Fitting a minibinder to heptaprenyl diphosphate synthase component I

A tyrosine stands on a helical face of heptaprenyl diphosphate synthase component I, offering a broad ring to whatever lies across it. That protein is the target here, and its partner is a helical minibinder of 66 residues. All structures and outcomes described are model predictions, and none comes from experiment.

Target sequence: MIFVCDIYGGYAGIREKLMVKLRHPYFINYIEEPFIDEEKIALLYGALKGANLHIEQIEHYVVTIMLVQIALDTHERVSNKAGEEANESHKRRQLTVLAGDYYSGLYYYLLSMNRDIVLIRALAEGIKEINEHKIMLYQKAHKTVDDIMESVVMIESALLQKTCNHFQLAHWKPFITYVLGKNRLQKECELHVNKQHSPVFQAVQGIVNDKADTETVMNGWMMKLEKKENQFLENHTDISEINSVLRDTSKT

Starting binder: MKTDDEEYREIQLAAVVRLYEQVRDDFPEKSPEKQEKVLALFDEMAANFEPEIAELARRYRRELEQ

The two are predicted to dock like this:
Amino acid sequence: MIFVCDIYGGYAGIREKLMVKLRHPYFINYIEEPFIDEEKIALLYGALKGANLHIEQIEHYVVTIMLVQIALDTHERVSNKAGEEANESHKRRQLTVLAGDYYSGLYYYLLSMNRDIVLIRALAEGIKEINEHKIMLYQKAHKTVDDIMESVVMIESALLQKTCNHFQLAHWKPFITYVLGKNRLQKECELHVNKQHSPVFQAVQGIVNDKADTETVMNGWMMKLEKKENQFLENHTDISEINSVLRDTSKT
Amino acid sequence: MKTDDEEYREIQLAAVVRLYEQVRDDFPEKSPEKQEKVLALFDEMAANFEPEIAELARRYRRELEQ
Repeated sequence: MIFVCDIYGGYAGIREKLMVKLRHPYFINYIEEPFIDEEKIALLYGALKGANLHIEQIEHYVVTIMLVQIALDTHERVSNKAGEEANESHKRRQLTVLAGDYYSGLYYYLLSMNRDIVLIRALAEGIKEINEHKIMLYQKAHKTVDDIMESVVMIESALLQKTCNHFQLAHWKPFITYVLGKNRLQKECELHVNKQHSPVFQAVQGIVNDKADTETVMNGWMMKLEKKENQFLENHTDISEINSVLRDTSKT
Repeated sequence: MKTDDEEYREIQLAAVVRLYEQVRDDFPEKSPEKQEKVLALFDEMAANFEPEIAELARRYRRELEQ
């Protein structure tokens, strides 16, 4: 009762503050058409509730970390649209944007809003790792499907994982990786069906050399991650309860 | 070994310097609306960063206008 009310009110307030920041005119210039992954917000908030932080600290961390995450996610979507034009000039521009050269100053600015220097250092390392894995993915540099899936997990979850390590919340990391990995693979399959640029799907296809085998591999991984997610929740009642409250709230 | 304050200053400095380097070459080609938003970002950094770094942000803002 008190637990549920505390989680709901805190989450709603934090989400509102984040939306106000995203509507600021100069963020619109650098975070064009923000892509907001509500599940990343909910996972980050849910984990931080376990850190014995005051609500104002949780708000500060969620807002500052999610601004970086939203910039990275939006940056990738813009790069994907450019790559769909399929010429060498646009492909080279896409790789430059993915490498972060175009937005590196913005990431430093967004990191500076977080006053925890130890966390800033970890997040900066996370940004580098995310961008390196994106480059590998888009250049089809992986040798195995397993390496592709490791890159997917890193791309989607590195900032949240760094945050969990910082606050001694490492027990949240497996759940976060299962959820976000599965969500990315589902999105990739949808992009492929809609004939849109699907870099993960295409990377797997480059290894298996058959479209039908590619769909089977993607589905197998999504089922594996879903099974791990469900088994994890069965064995971690505290995380399951928080996740259930936040999942219902984020849908409203 | 750097202090936390020194590292934080370095992050602020990196934000100002790298943003200027990223926009300098193509700033004249940007639309007036995008130019205004770039200048507003330097104004935001100048308002919130430590004095030495704020002054650099103001200097770079002026250089972009020329």

The tyrosine is target Y108, and the binder's first helix covers it with I11, A14, A15 and R18. The second helix brings L41 and M45 against target Y109. Each step mutates the incumbent, the best binder so far, and is judged against it.

The first step is E7D/I11L. Binder E7 rests on target I117 and forms a salt bridge with R121, while I11 lies against target Y108, S112 and I120. Introduced into the incumbent, the pair produces a predicted loss in binding. The model cannot place the variant with confidence. Both mutations keep the chemistry and alter the shape, but this step alone cannot say which matters.

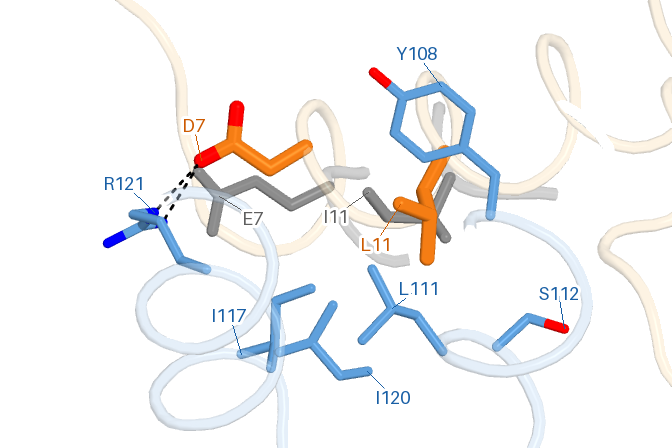
E7D/I11L near target Y108, I117, I120 and R121, with old side chains gray, new ones orange and target residues blue. In every panel, a dashed line is a polar contact in that particular model; the description keeps to bonds found in a majority of the models.

V38L/E44V alters the second helix, where V38 grazes target N29 and Y30, and E44 grazes target Y109. The double mutation compromises predicted affinity. No reliable pose emerges, and such faint original contacts do little to explain the loss.

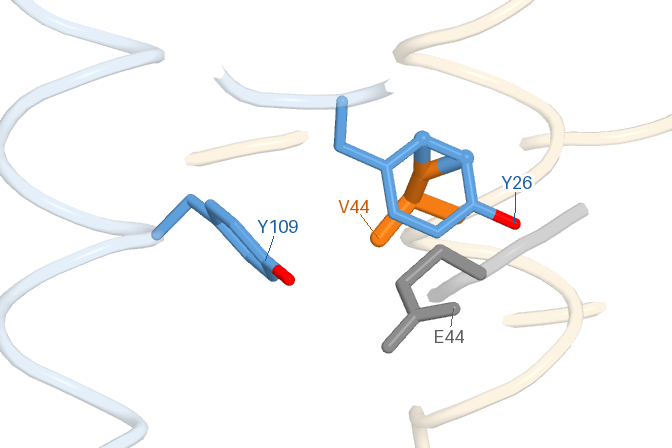
E44V beside target Y26 and Y109.

Q22R replaces a glutamine that lies on target Y102 and hydrogen bonds to the backbone of D101, Y102 and G105. Computed for Q22R: weaker binding. The arrangement of the complex becomes uncertain. A long, charged side chain may be hard to accommodate so near the target's main chain.

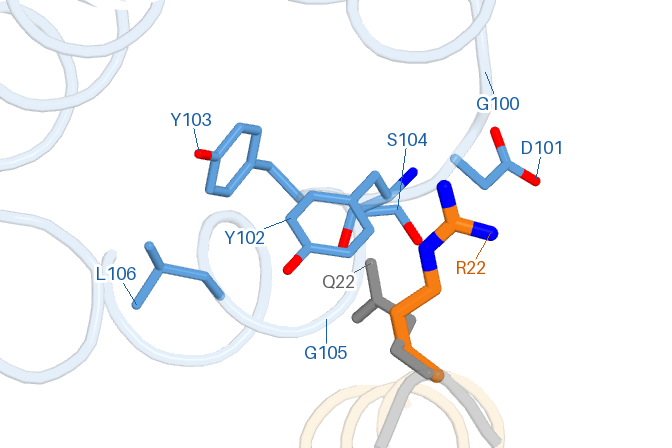
Q22R with target D101, Y102 and G105.

Next comes E7D alone, shortening the acid that meets target I117 and R121. What this variant does to predicted binding is essentially nothing, and the incumbent stays. D7 keeps both contacts, and binder R18 gains packing against target S104. Since aspartate is tolerated, I11L becomes the likely cause of the first step's loss, perhaps because leucine branches in a different place from isoleucine.

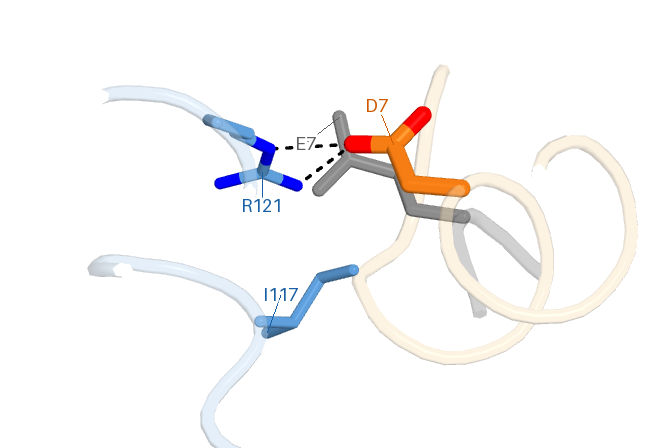
E7D with target I117 and R121.

Y8H exchanges a ring that touches target S112 and I120 and hydrogen bonds to the S112 backbone. It strengthens modelled binding and enters the incumbent. H8 keeps that backbone bond, adds another to target N114, and both leans on and hydrogen bonds to R115. A compact ring whose nitrogens can donate or accept seems well matched to the polar groups where the target's helix gives way to a loop.

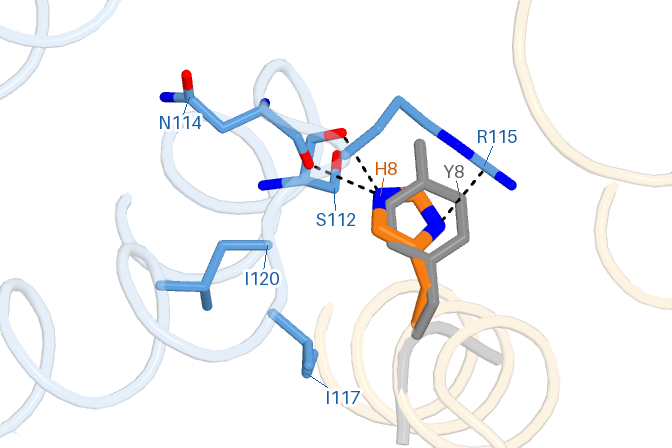
Y8H with target S112, N114 and R115.

R18S trims an arginine that now lies against target Y103 and Y108. In the incumbent, this produces a computed loss in binding. The model finds no dependable placement. Serine is presumably too short to cover the tyrosine ring as arginine does.

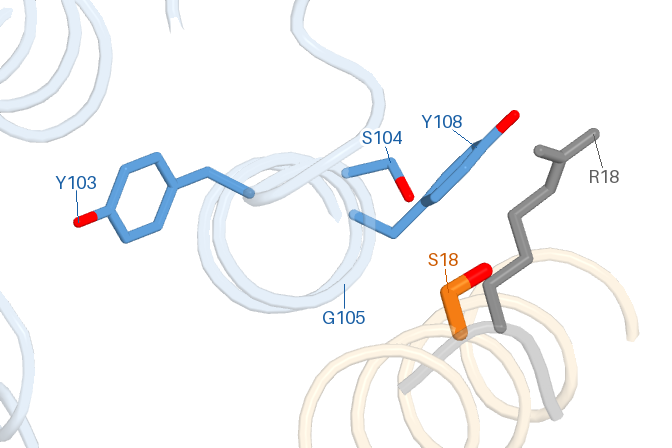
R18S near target Y103, S104 and Y108.

E7Y puts an aromatic ring in place of the glutamate that touches target I117 and pairs with R121. The mutation is predicted to compromise affinity. The pose is left in doubt. Glutamate and aspartate both serve here, which suggests that the negative charge matters, although tyrosine's bulk could also interfere.

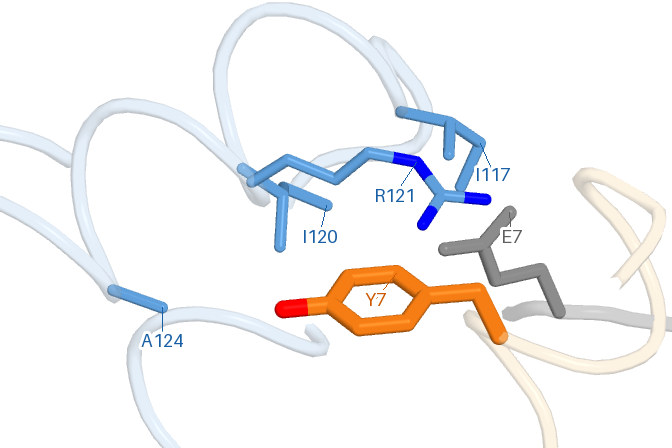
E7Y with target I117 and R121.

K34M/K37A replaces two lysines in the second helix. K34 has no stable partner on the target, and K37 rests on target N29. Computed for the pair: much tighter binding, and both are carried forward. M34 lies on target Y102, while A37 only brushes P25, Y26, Y30 and Y102. Binder E33 and E36 reach target Y30 and P25, and Q22 settles against target D101 while losing its bond to G105. Shedding long, charged side chains may let this helix seat better among the tyrosines, though the step does not separate the two mutations.

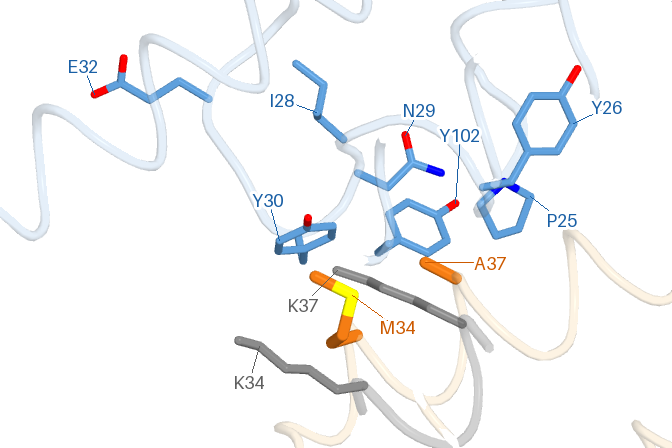
K34M/K37A among target P25, Y26, N29, Y30 and Y102.

A15Y enlarges an alanine that sits against target Y108. What it does to predicted binding is reduce it sharply. No trustworthy complex is obtained. A space that suits a methyl group probably cannot take a whole ring.

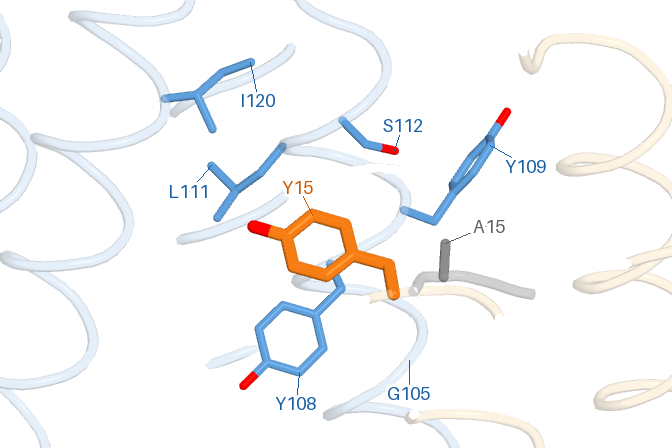
A15Y near target G105, Y108 and Y109.

A40I/L41I changes neighbors: A40 touches target P25, and L41 nests among target Y26, Y102, L106 and Y109. The pair greatly weakens modelled binding. The binder has no well-defined position. Isoleucine branches close to the backbone and favors helices less than either original residue, so crowding or poorer helical packing is plausible at either site.

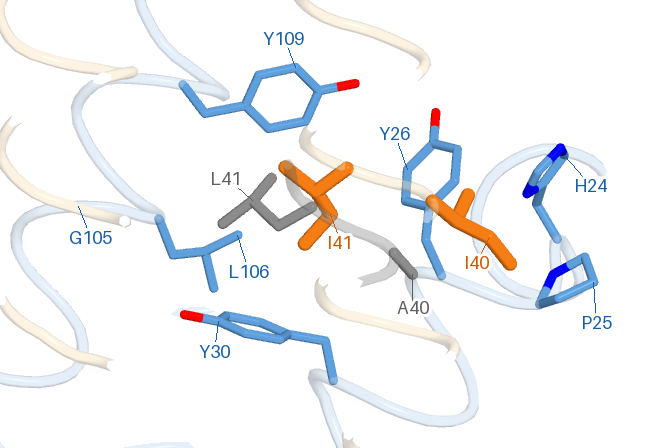
A40I/L41I with target P25, Y26, L106 and Y109.

A15G/E44Y removes the methyl group that meets target Y108, along with a glutamate that now lies on target Y26 and Y109 and hydrogen bonds to the latter. Introduced into the incumbent, it produces a large predicted loss in binding. The binder shifts, leaving G15 in faint contact with target G105 and Y108, and Y44 against H24 and P25. Binder D4 and E33 gain salt bridges to target R121 and K91, but D5 and H8 lose their polar links to target R115. Either mutation could be what dislodges the helices.

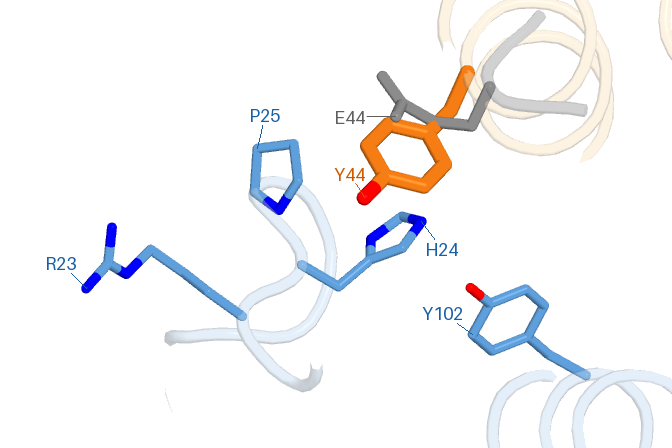
E44Y near target H24 and P25, with the old binder laid onto the new pose.

Q12L/Q22K replaces two glutamines, Q12 skimming target S112 and Q22 resting on target D101. The double mutation compromises computed affinity. The new residues make much the same contacts, and K22 forms no salt bridge with D101. Elsewhere, binder H8 and F49 lose their packing on target S112, and E36 leaves target P25. The result echoes Q22R, but Q12L may share the blame.

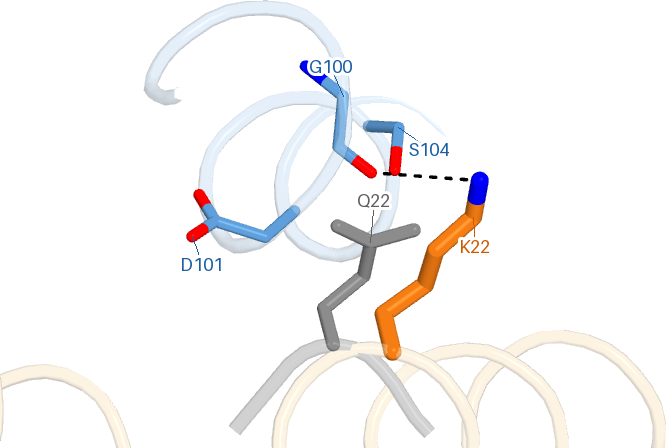
Q22K with target G100, D101 and S104.

D5E/R18M lengthens the aspartate that forms a salt bridge with target R115 and replaces the arginine lying on target Y108. Computed for the pair: weaker binding. E5 hardly reaches R115, while M18 still covers Y108. The lost bridge is one possible cause, and the absence of arginine's charged tip is another.

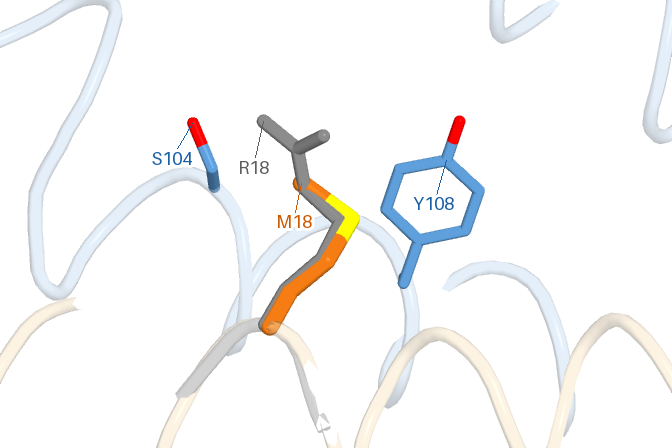
R18M with target S104 and Y108.

D4Y replaces an aspartate that leans on target I117. What it does to modelled binding is reduce it. Y4 touches the same isoleucine and gains no other partner, so the contacts do not account for the result. An acid may simply suit the start of a helix, and the nearby target arginines, better.

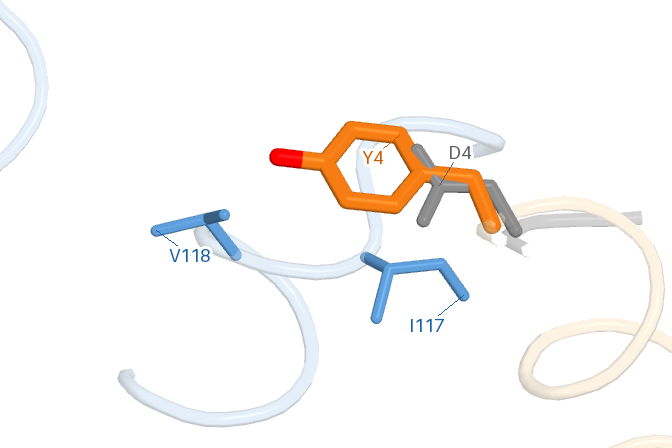
D4Y beside target I117 and V118.

M34K restores lysine where methionine lies on target Y102. It leaves predicted binding about unchanged, and the incumbent keeps M34. K34 lies on target Y30, which binder E33 no longer covers, while A37 meets target N29 and R18 hydrogen bonds to target S104. With methionine dispensable, the earlier large gain most likely comes from K37A.

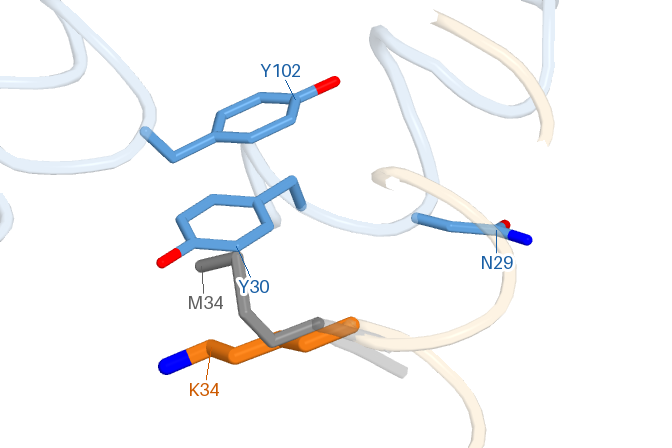
M34K among target N29, Y30 and Y102.

Q22G removes the side chain that rests on target D101. In the incumbent, it produces a predicted gain in binding and is kept. G22 scarcely contacts D101, but binder R18 hydrogen bonds to target S104 and V23 reaches target Y102. Glycine usually costs a helix some stability, yet here it may let the neighbors approach more closely. That reading also fits the poorer variants carrying arginine or lysine at this position.

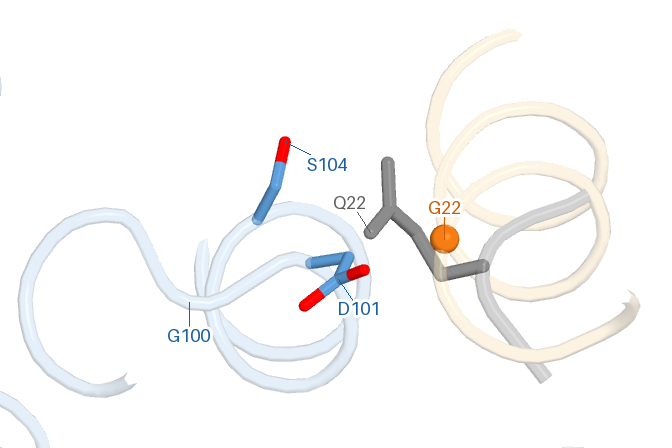
Q22G with target G100, D101 and S104.

A15I substitutes a branched side chain for the alanine now lying against target Y108 and Y109. The mutation severely compromises expected affinity. The model settles on no convincing pose. As with tyrosine, the likely trouble is too much volume where the helices come close.

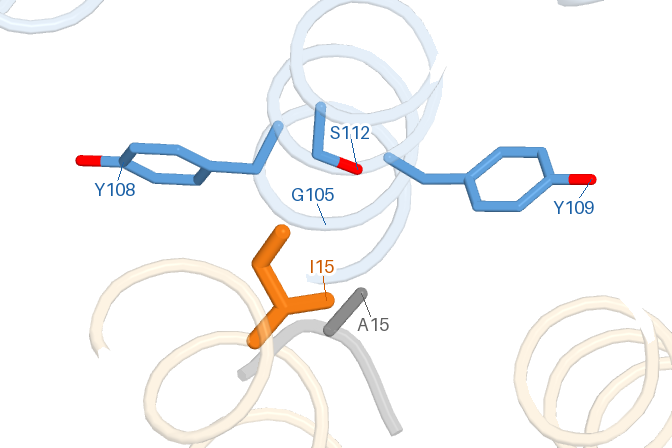
A15I near target G105, Y108 and Y109.

H8Q/L19Y replaces the histidine bonded to target S112, N114 and R115, and the leucine resting on target Y102. Computed for the pair: much weaker binding. Q8 retains only its packing on target I117, and Y19 lies against target G105. Binder D5 loses its bridge to target R115, R18 its bond to target S104, and M34 moves from target Y102 to N29. Both the loop contacts and the packing around Y102 are disturbed, so neither mutation can be singled out.

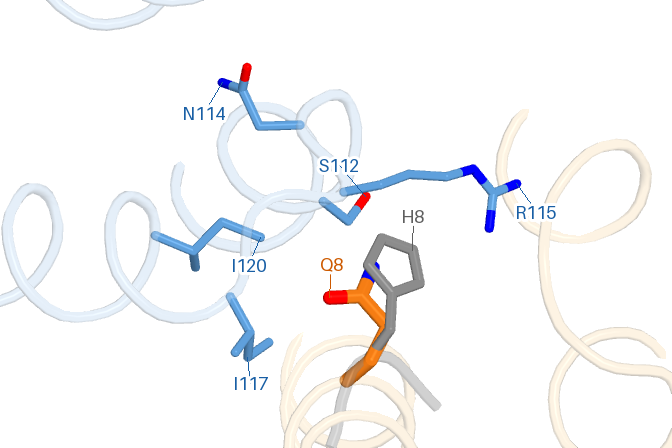
H8Q with target S112, N114, R115 and I117.

The best design overall carries Y8H/Q22G/K34M/K37A. It is predicted to bind far better than the starting binder, and its interface is modelled with confidence.

Final binder: MKTDDEEHREIQLAAVVRLYEGVRDDFPEKSPEMQEAVLALFDEMAANFEPEIAELARRYRRELEQ

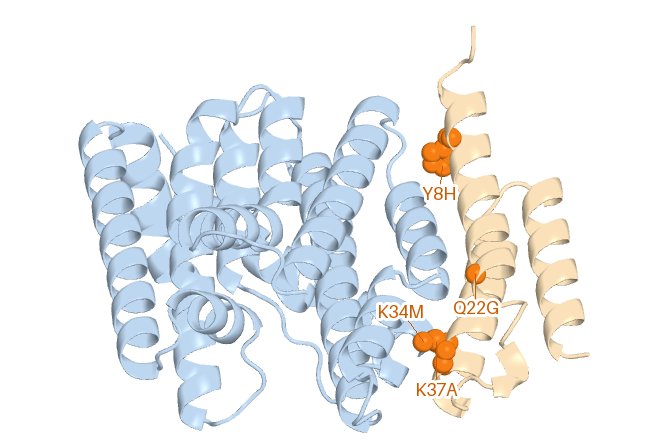
The whole final complex, with the target pale blue, the binder pale orange and the side chains that differ from the start as orange spheres.

The predictions favor a binder that lies close against the target's tyrosines. Over target Y108 they favor isoleucine at binder position 11, alanine at 15 and the long arginine at 18, which also bonds to target S104. Larger residues at 15 are the clearest thing to avoid, and glycine there fares badly in the one pairing tried. Around target Y102 they favor small residues, glycine at binder position 22 and alanine at 37, over long cationic ones, while position 34 accepts methionine or lysine. Binder A40, L41 and E44 complete this surface against target P25, Y26 and Y109. They are best retained, although each is tested only alongside another mutation.

At the polar end of the site, the predictions favor histidine at binder position 8 for the target's S112 to R115 stretch, and either acid at 7 for target R121. Aspartate at 5, bridging to target R115, is supported less directly. Tyrosine in place of the acid at binder position 4 or 7 is disfavored, as added bulk generally is on this target.